Client: My target is a phage associated protein with this sequence: MKIDYINFFEQVVPDWMRESNVKMQEVGFNTEAYWQWANQSIVAICEKYGNDSLINGQFHLIWEWLEDKANGG

The starting binder is this nanobody: QVKLEESGGGSVQAGGSLRLSCAASGHLSRRHRWGWFRQVPGKEREGVARIFSRSSGTWYADSVRDRFTISQDNAKNTVYLQMNSLKLEDTAIYYCTLFFFDTGEGGRFYEVWGQGTQVTVSS

This is the structural model for those sequences.
């Protein structure tokens, strides 16, 4: 299946970031509830795109960046 | 494939201590997240503690805070749960879990669960 990478970067990633900010406000950043949601939602997006290497690489970077923010890396 | 093996469960009197261990076999990325969950039969699974491999950032459920300590030995690919001042309500099956990104074959996130170890606290 052809992947619409432009839509991924224009809509999917920004929407996820906004949802992440909402979730942080709802349950607190760095809580287990936040990380369970983040991990599950990232995996769901990655699987939706068939674990394409660009999609997965982008969310890998986001996941590491979030851990650095949370824990001062 | 990464597999998890829990150990250290068993029976103990209230007020006692146990130390759970969970070892991962296989290759792990430098960044991964260890978690401990527990489940009483008939109830939902409950998060107990979590630690990030790189930062050592920890989290604890309110019910175990100040009694349980999560720690890791990344050289041995092992996470520990030190459980002190055990109470009857701590009786459960304890599961370790691991979340990580493996760069092999284009890269992929994995969530792995152990089979669980029984902890029984008696009066």
């Amino acid at each position: 299946m052809k992947i619409d990478y432009i839509n991924f970067f224009e809509q999917v990633v920004p929407d996820w970031m906004r949802e992440s900010n909402v979730k942080m406000q709802e349950v607190g950043f760095n809580t287990e509830a936040y990380w369970q949601w983040a991990n599950q939602s990232i995996v769901a997006i990655c699987e939706k795109y068939g674990n394409d290497s660009l999609i997965n690489g982008q969310f890998h970077l986001i996941w590491e960046w979030l851990e650095d923010k949370a824990n001062g890396g | 494939q990464v597999k998890l093996e829990e150990s250290g469960g068993g029976s103990v009197q209230a007020g006692g201590s146990l130390r759970l261990s969970c070892a991962a076999s296989g290759h792990l990325s430098r960044r991964h997240r260890w978690g401990w969950f527990r489940q009483v039969p008939g109830k939902e699974r409950e998060g107990v503690a979590r630690i990030f491999s790189r930062s050592s950032g920890t989290w604890y459920a309110d019910s175990v805070r100040d009694r349980f300590t999560i720690s890791q030995d990344n050289a041995k690919n092992t996470v520990y749960l030190q459980m002190n001042s055990l109470k009857l309500e701590d009786t459960a099956i304890y599961y370790c879990t691991l979340f990580f990104f493996d760069t092999g074959e284009g890269g992929r996130f994995y969530e792995v669960w152990g089979q669980g170890t029984q902890v029984t606290v008696s009066s």

How does it sit on the target?

Consultant: All structures and outcomes here are computed predictions, not measurements. Numbering runs sequentially along each chain, with no antibody scheme.

The nanobody lies against a mostly helical surface. Its CDR3 residues F99, F101 and F109 cover a patch that includes target I42, V43, H60 and W63. Its R31, R33, R50 and R54 pair with acidic side chains among target E32, E64, E67 and D68, while F52 and W59 in CDR2 add aromatic contacts.

Client: What does G104S in CDR3 do?

Consultant: Predicted binding is improved, and this design becomes the baseline. Neither glycine nor serine keeps contact with the target. Elsewhere, binder R33 gains contact with target W35 and binder R50 with target E32, though R50 loses its hydrogen bonding to target N30. Serine may restrain the loop, but the contacts offer no direct explanation.

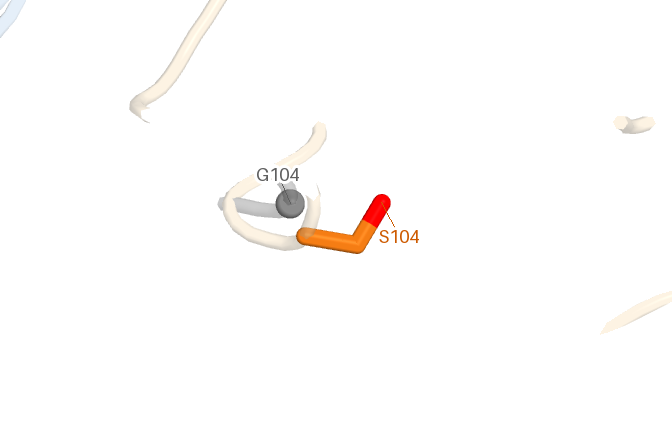
G104S, with the old side chain gray and the new one orange; target residues, blue in these close-ups, are too distant to appear here. Each close-up shows one of several predicted models, with close polar atoms joined by dashes; some don't hold up in repeat predictions, and the text doesn't count them.

Client: And E111Y, in the same loop?

Consultant: Predicted affinity falls sharply, so E111 stays. The glutamate has no stable partner on the target, whereas tyrosine reaches target N39 and Q40. The added contacts do not account for the decline.

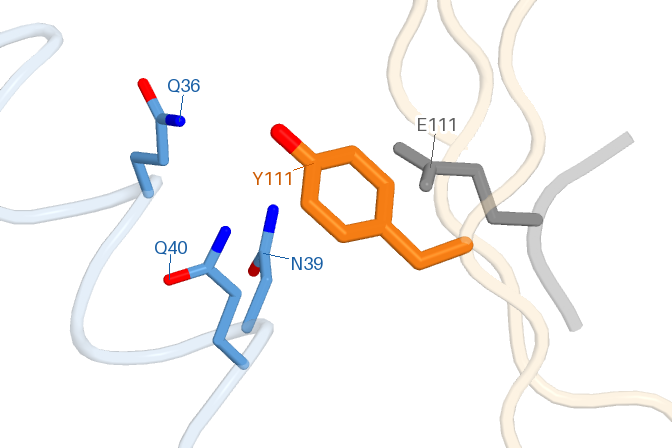
E111Y beside target Q36, N39 and Q40.

Client: How does R31K in CDR1 fare?

Consultant: It is predicted to impair binding severely. Arginine forms salt bridges with target E64, E67 and D68 and hydrogen-bonds to the E64 backbone. Lysine still touches E64 but keeps only the D68 bridge. The charge is the same, so arginine's broad guanidinium group is probably what spans this acidic cluster.

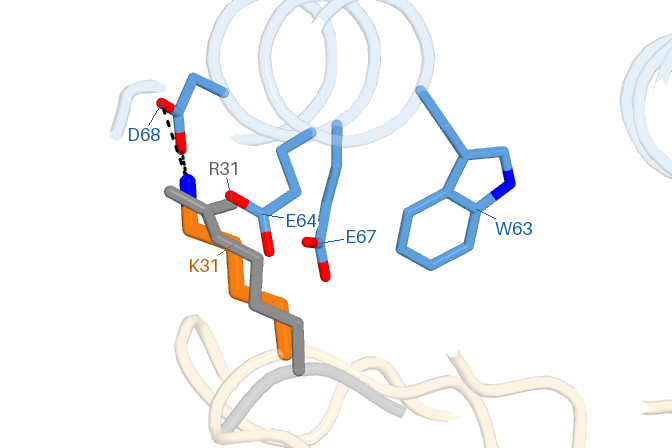
R31K with target W63, E64, E67 and D68.

Client: What about F52L in CDR2?

Consultant: The calculation disfavors it. Phenylalanine rests against target W35, W63 and E67, while leucine meets only target N30, and binder R33 loses its salt bridge to target E32. A flat ring seems to suit this tryptophan-lined surface better than a branched side chain.

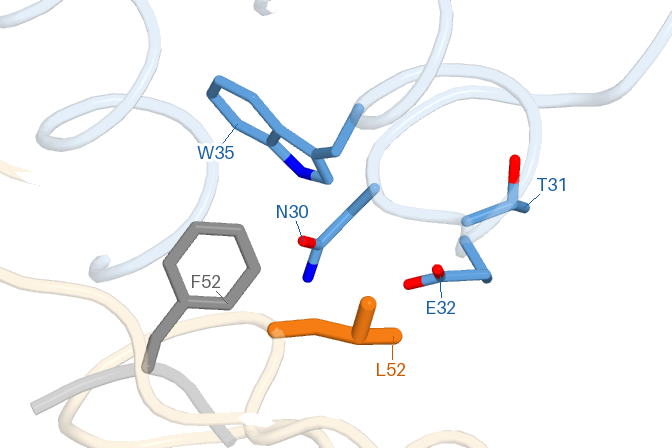
F52L, with the old binder laid onto the new pose, near target N30, T31, E32 and W35.

Client: What happens with R30S in CDR1?

Consultant: Predicted affinity rises, and R30S joins G104S in the baseline. The arginine has no lasting contact, and serine only grazes target H60. Binder S55 gains a backbone hydrogen bond to target E67, while binder R54 loses its salt bridge to target D68. That mixed exchange leaves the cause unclear.

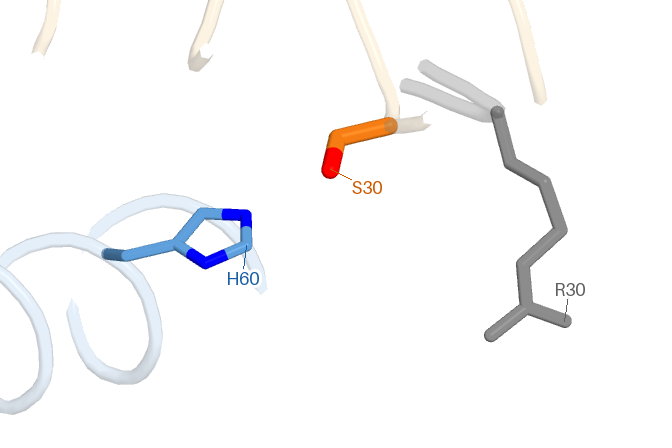
R30S near target H60.

Client: And W59F in CDR2?

Consultant: Predicted binding is reduced, so tryptophan stays. It leans on target E32, whereas phenylalanine also touches target N30, T31, W35 and A70. However, binder R33 switches its salt bridge from target E32 to E67, binder R31 loses its hydrogen bond to the target E64 backbone, and binder F52 leaves target W63. Those shifts may outweigh the local gain.

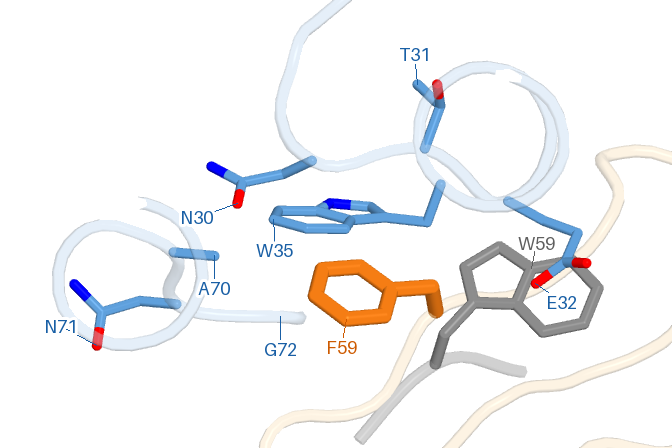
W59F among target N30, T31, E32, W35 and A70.

Client: How about F99L in CDR3?

Consultant: It is strongly disfavored by the calculation. Phenylalanine sits against target N39, V43 and W63. With leucine, the binder cannot be placed reliably, so there are no new contacts to interpret. The ring plausibly helps anchor the loop.

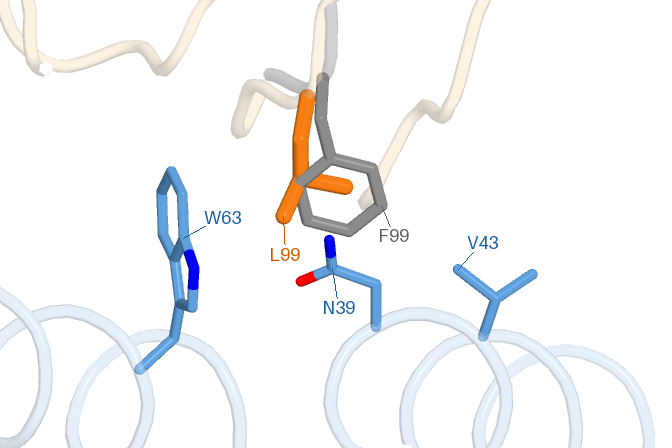
F99L with target N39, V43 and W63.

Client: What does F101V do, two residues along?

Consultant: Predicted affinity falls steeply. Phenylalanine covers target N56 and H60, but valine reaches only H60, and binder R33 loses contact with target W35. Valine is probably too short to lie along this turn of helix.

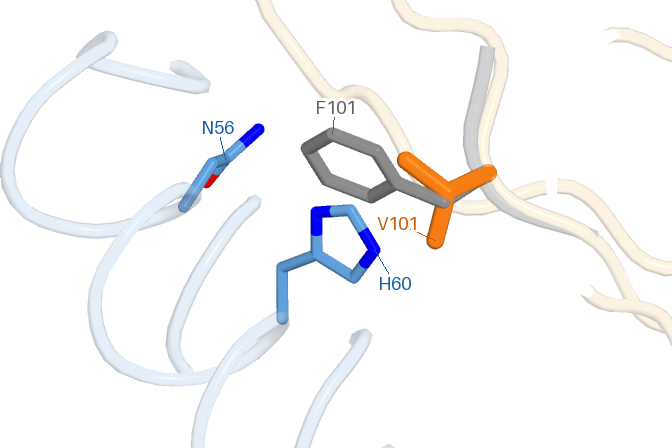
F101V beside target N56 and H60.

Client: What is the outcome for R31W?

Consultant: Predicted binding is greatly reduced. Tryptophan lies against target E64 and D68 but forms none of arginine's salt bridges. Together with R31K, this suggests that neither bulk nor charge alone can substitute for arginine here.

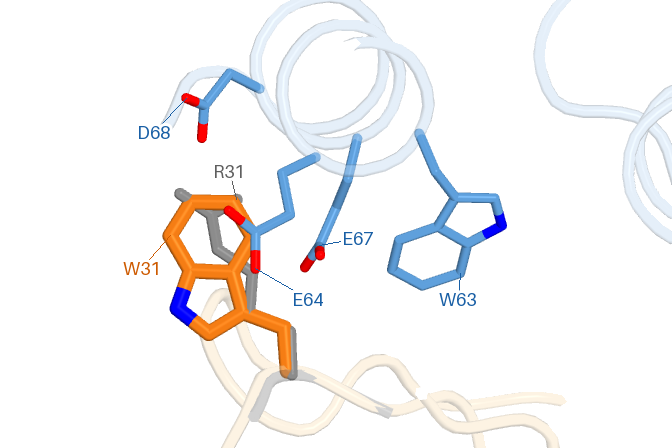
R31W with target W63, E64, E67 and D68.

Client: And R33Q in CDR1?

Consultant: This replacement is predicted to improve binding, and it enters the baseline. Arginine pairs with target E32 and touches target W35 and W63. Glutamine keeps the W63 contact and hydrogen-bonds to target N39, while binder R31 settles against target W63 and E67. A compact neutral amide may fit here well enough to outweigh the lost salt bridge.

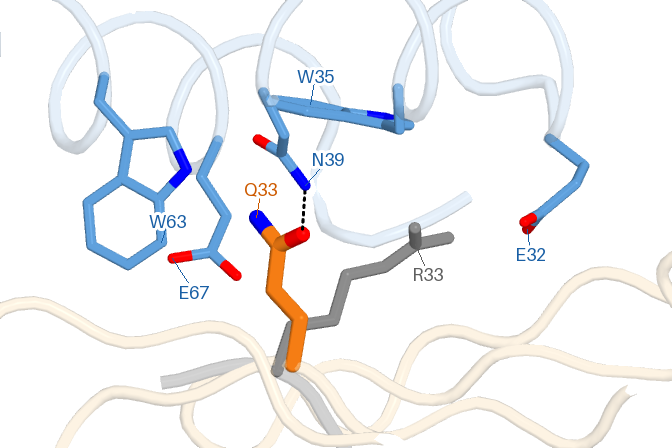
R33Q among target E32, W35, N39, W63 and E67.

Client: How does R50F in CDR2 compare?

Consultant: Predicted affinity falls, so R50 stays. Arginine touches target W35 and forms a salt bridge with target E32. Phenylalanine spreads over target N30, T31, E32 and W35 but cannot balance the charge, and binder R31 loses its bridge to target E64. With binder R33 gone, E32 may depend on R50 as its partner.

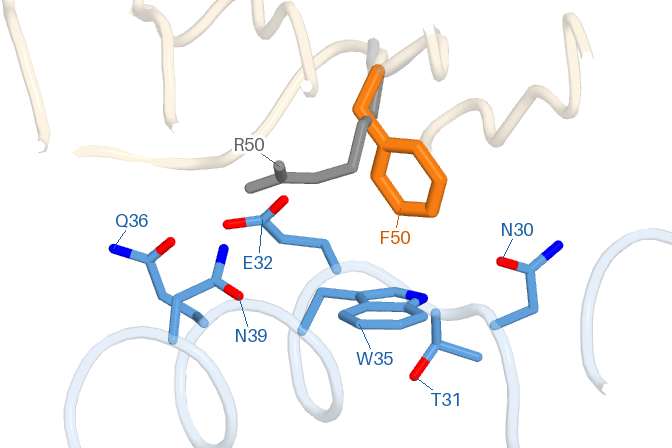
R50F near target N30, T31, E32 and W35.

Client: What about F109Y in CDR3?

Consultant: The calculation disfavors it heavily. Phenylalanine nestles among target I42, C46, F59, H60 and W63. Tyrosine gains target V43 and a hydrogen bond to H60, but loses target F59 and W63. The hydroxyl probably displaces the ring within a largely hydrophobic pocket.

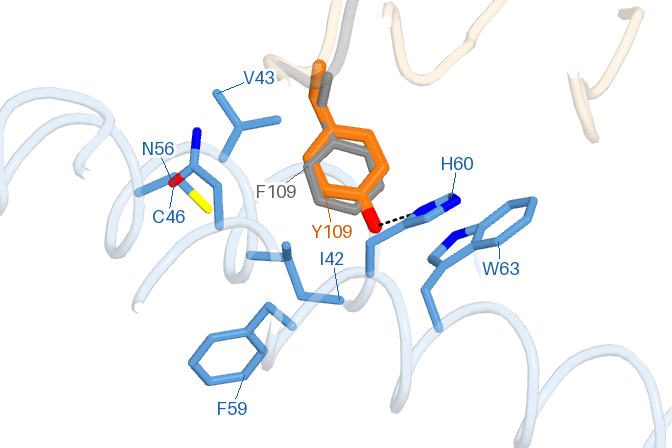
F109Y surrounded by target I42, V43, C46, F59, H60 and W63.

Client: What does W59F do on the current baseline?

Consultant: Here predicted binding is improved, and the replacement is kept. Tryptophan touches target T31 and E32, while phenylalanine meets target N30, T31, W35, A70 and G72. The binder's backbone also gains hydrogen bonds, from G47 to target Q36 and from T58 to the backbone of target G73. Only R33Q separates this design from the earlier W59F design, so the effect at position 59 appears to depend on position 33.

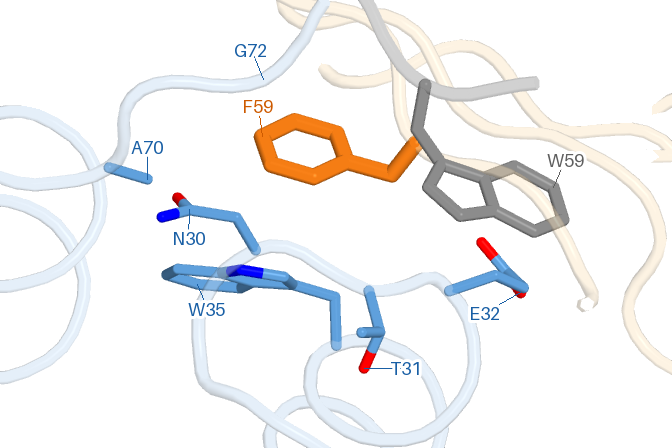
W59F with target N30, T31, E32, W35, A70 and G72.

Client: And G107R in CDR3?

Consultant: Predicted binding is essentially unchanged, and the baseline keeps glycine. Both residues hydrogen-bond to target N56 through their backbone, which may be why the side chain matters little. Binder F109 gains contact with target V43, to no evident benefit.

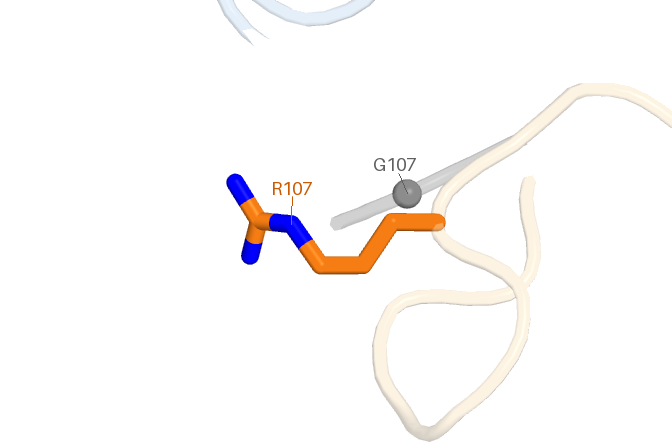
G107R, with no target residue near enough to draw.

Client: How does F52H fare?

Consultant: Predicted affinity stays about level, so F52 remains. Histidine lies against target W35 and E67 just as phenylalanine does, although binder G47 loses its hydrogen bond to target Q36. Set beside F52L, this suggests that a flat ring matters more here than hydrophobicity.

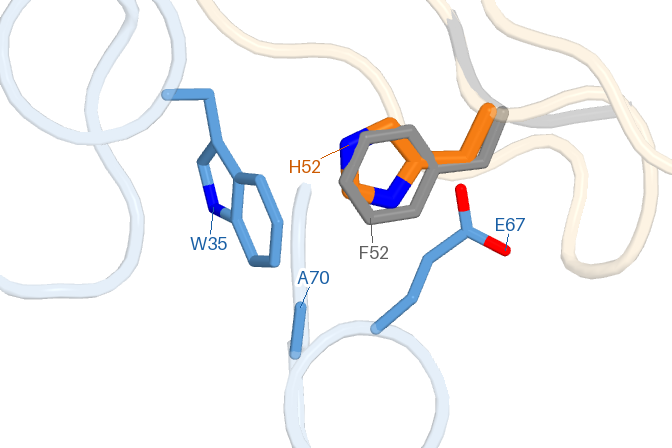
F52H beside target W35, E67 and A70.

Client: What happens with Q33Y?

Consultant: It is predicted to impair binding greatly. In the baseline, glutamine hydrogen-bonds to target N39 and E67. Tyrosine keeps contact with target W63 and adds W35, but bonds to target E32 instead. Binder R50 loses contact with W35, and binder G47 its bond to target Q36. The large ring may crowd its neighbors while abandoning glutamine's polar partners.

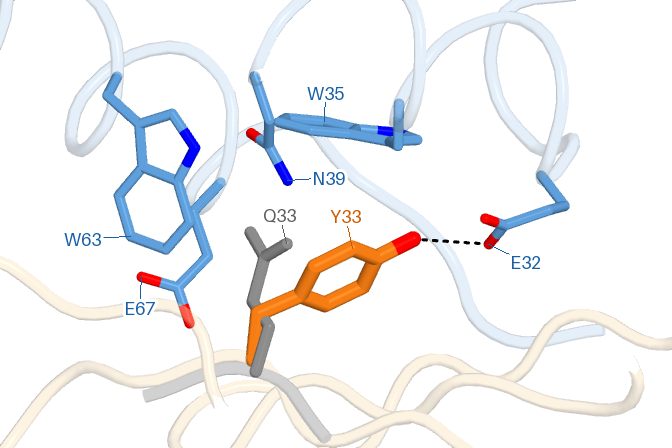
Q33Y among target E32, W35, N39, W63 and E67.

Client: Which design is best overall?

Consultant: G104S/R30S/R33Q/W59F, whose predicted binding is greatly improved over the start, with a confidently modelled interface. Its sequence is: QVKLEESGGGSVQAGGSLRLSCAASGHLSSRHQWGWFRQVPGKEREGVARIFSRSSGTFYADSVRDRFTISQDNAKNTVYLQMNSLKLEDTAIYYCTLFFFDTSEGGRFYEVWGQGTQVTVSS

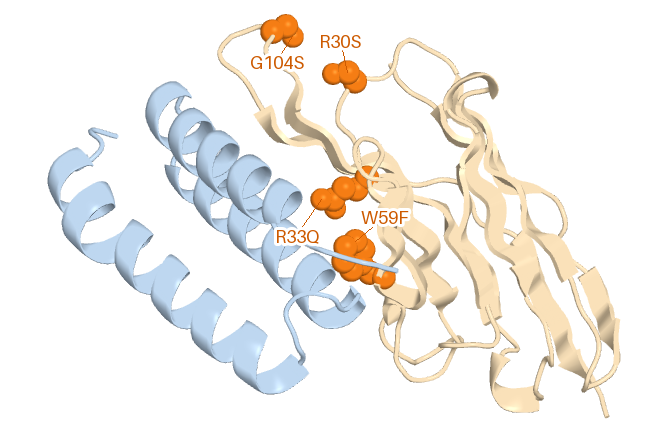
The whole final complex, with the target pale blue, the binder pale orange and side chains that differ from the start as orange spheres.

Client: So what does this target want from a binder?

Consultant: The predictions favor phenylalanines at binder positions 99, 101 and 109, covering the helical patch around target V43, H60 and W63. They favor arginine at 31 for target E64, E67 and D68, and at 50 for target E32. Binder position 52 appears to need a flat ring, and position 33 does best with glutamine, which reaches target N39 and E67. With that glutamine present, phenylalanine is preferred at binder position 59. Serines at binder positions 30 and 104 are also favored, for less obvious reasons.

The calculations argue against shrinking binder F52, F99 or F101 to aliphatic residues, replacing R31 or R50, and putting tyrosine at 33, 109 or 111. Extra contacts alone are a poor guide to predicted binding on this surface.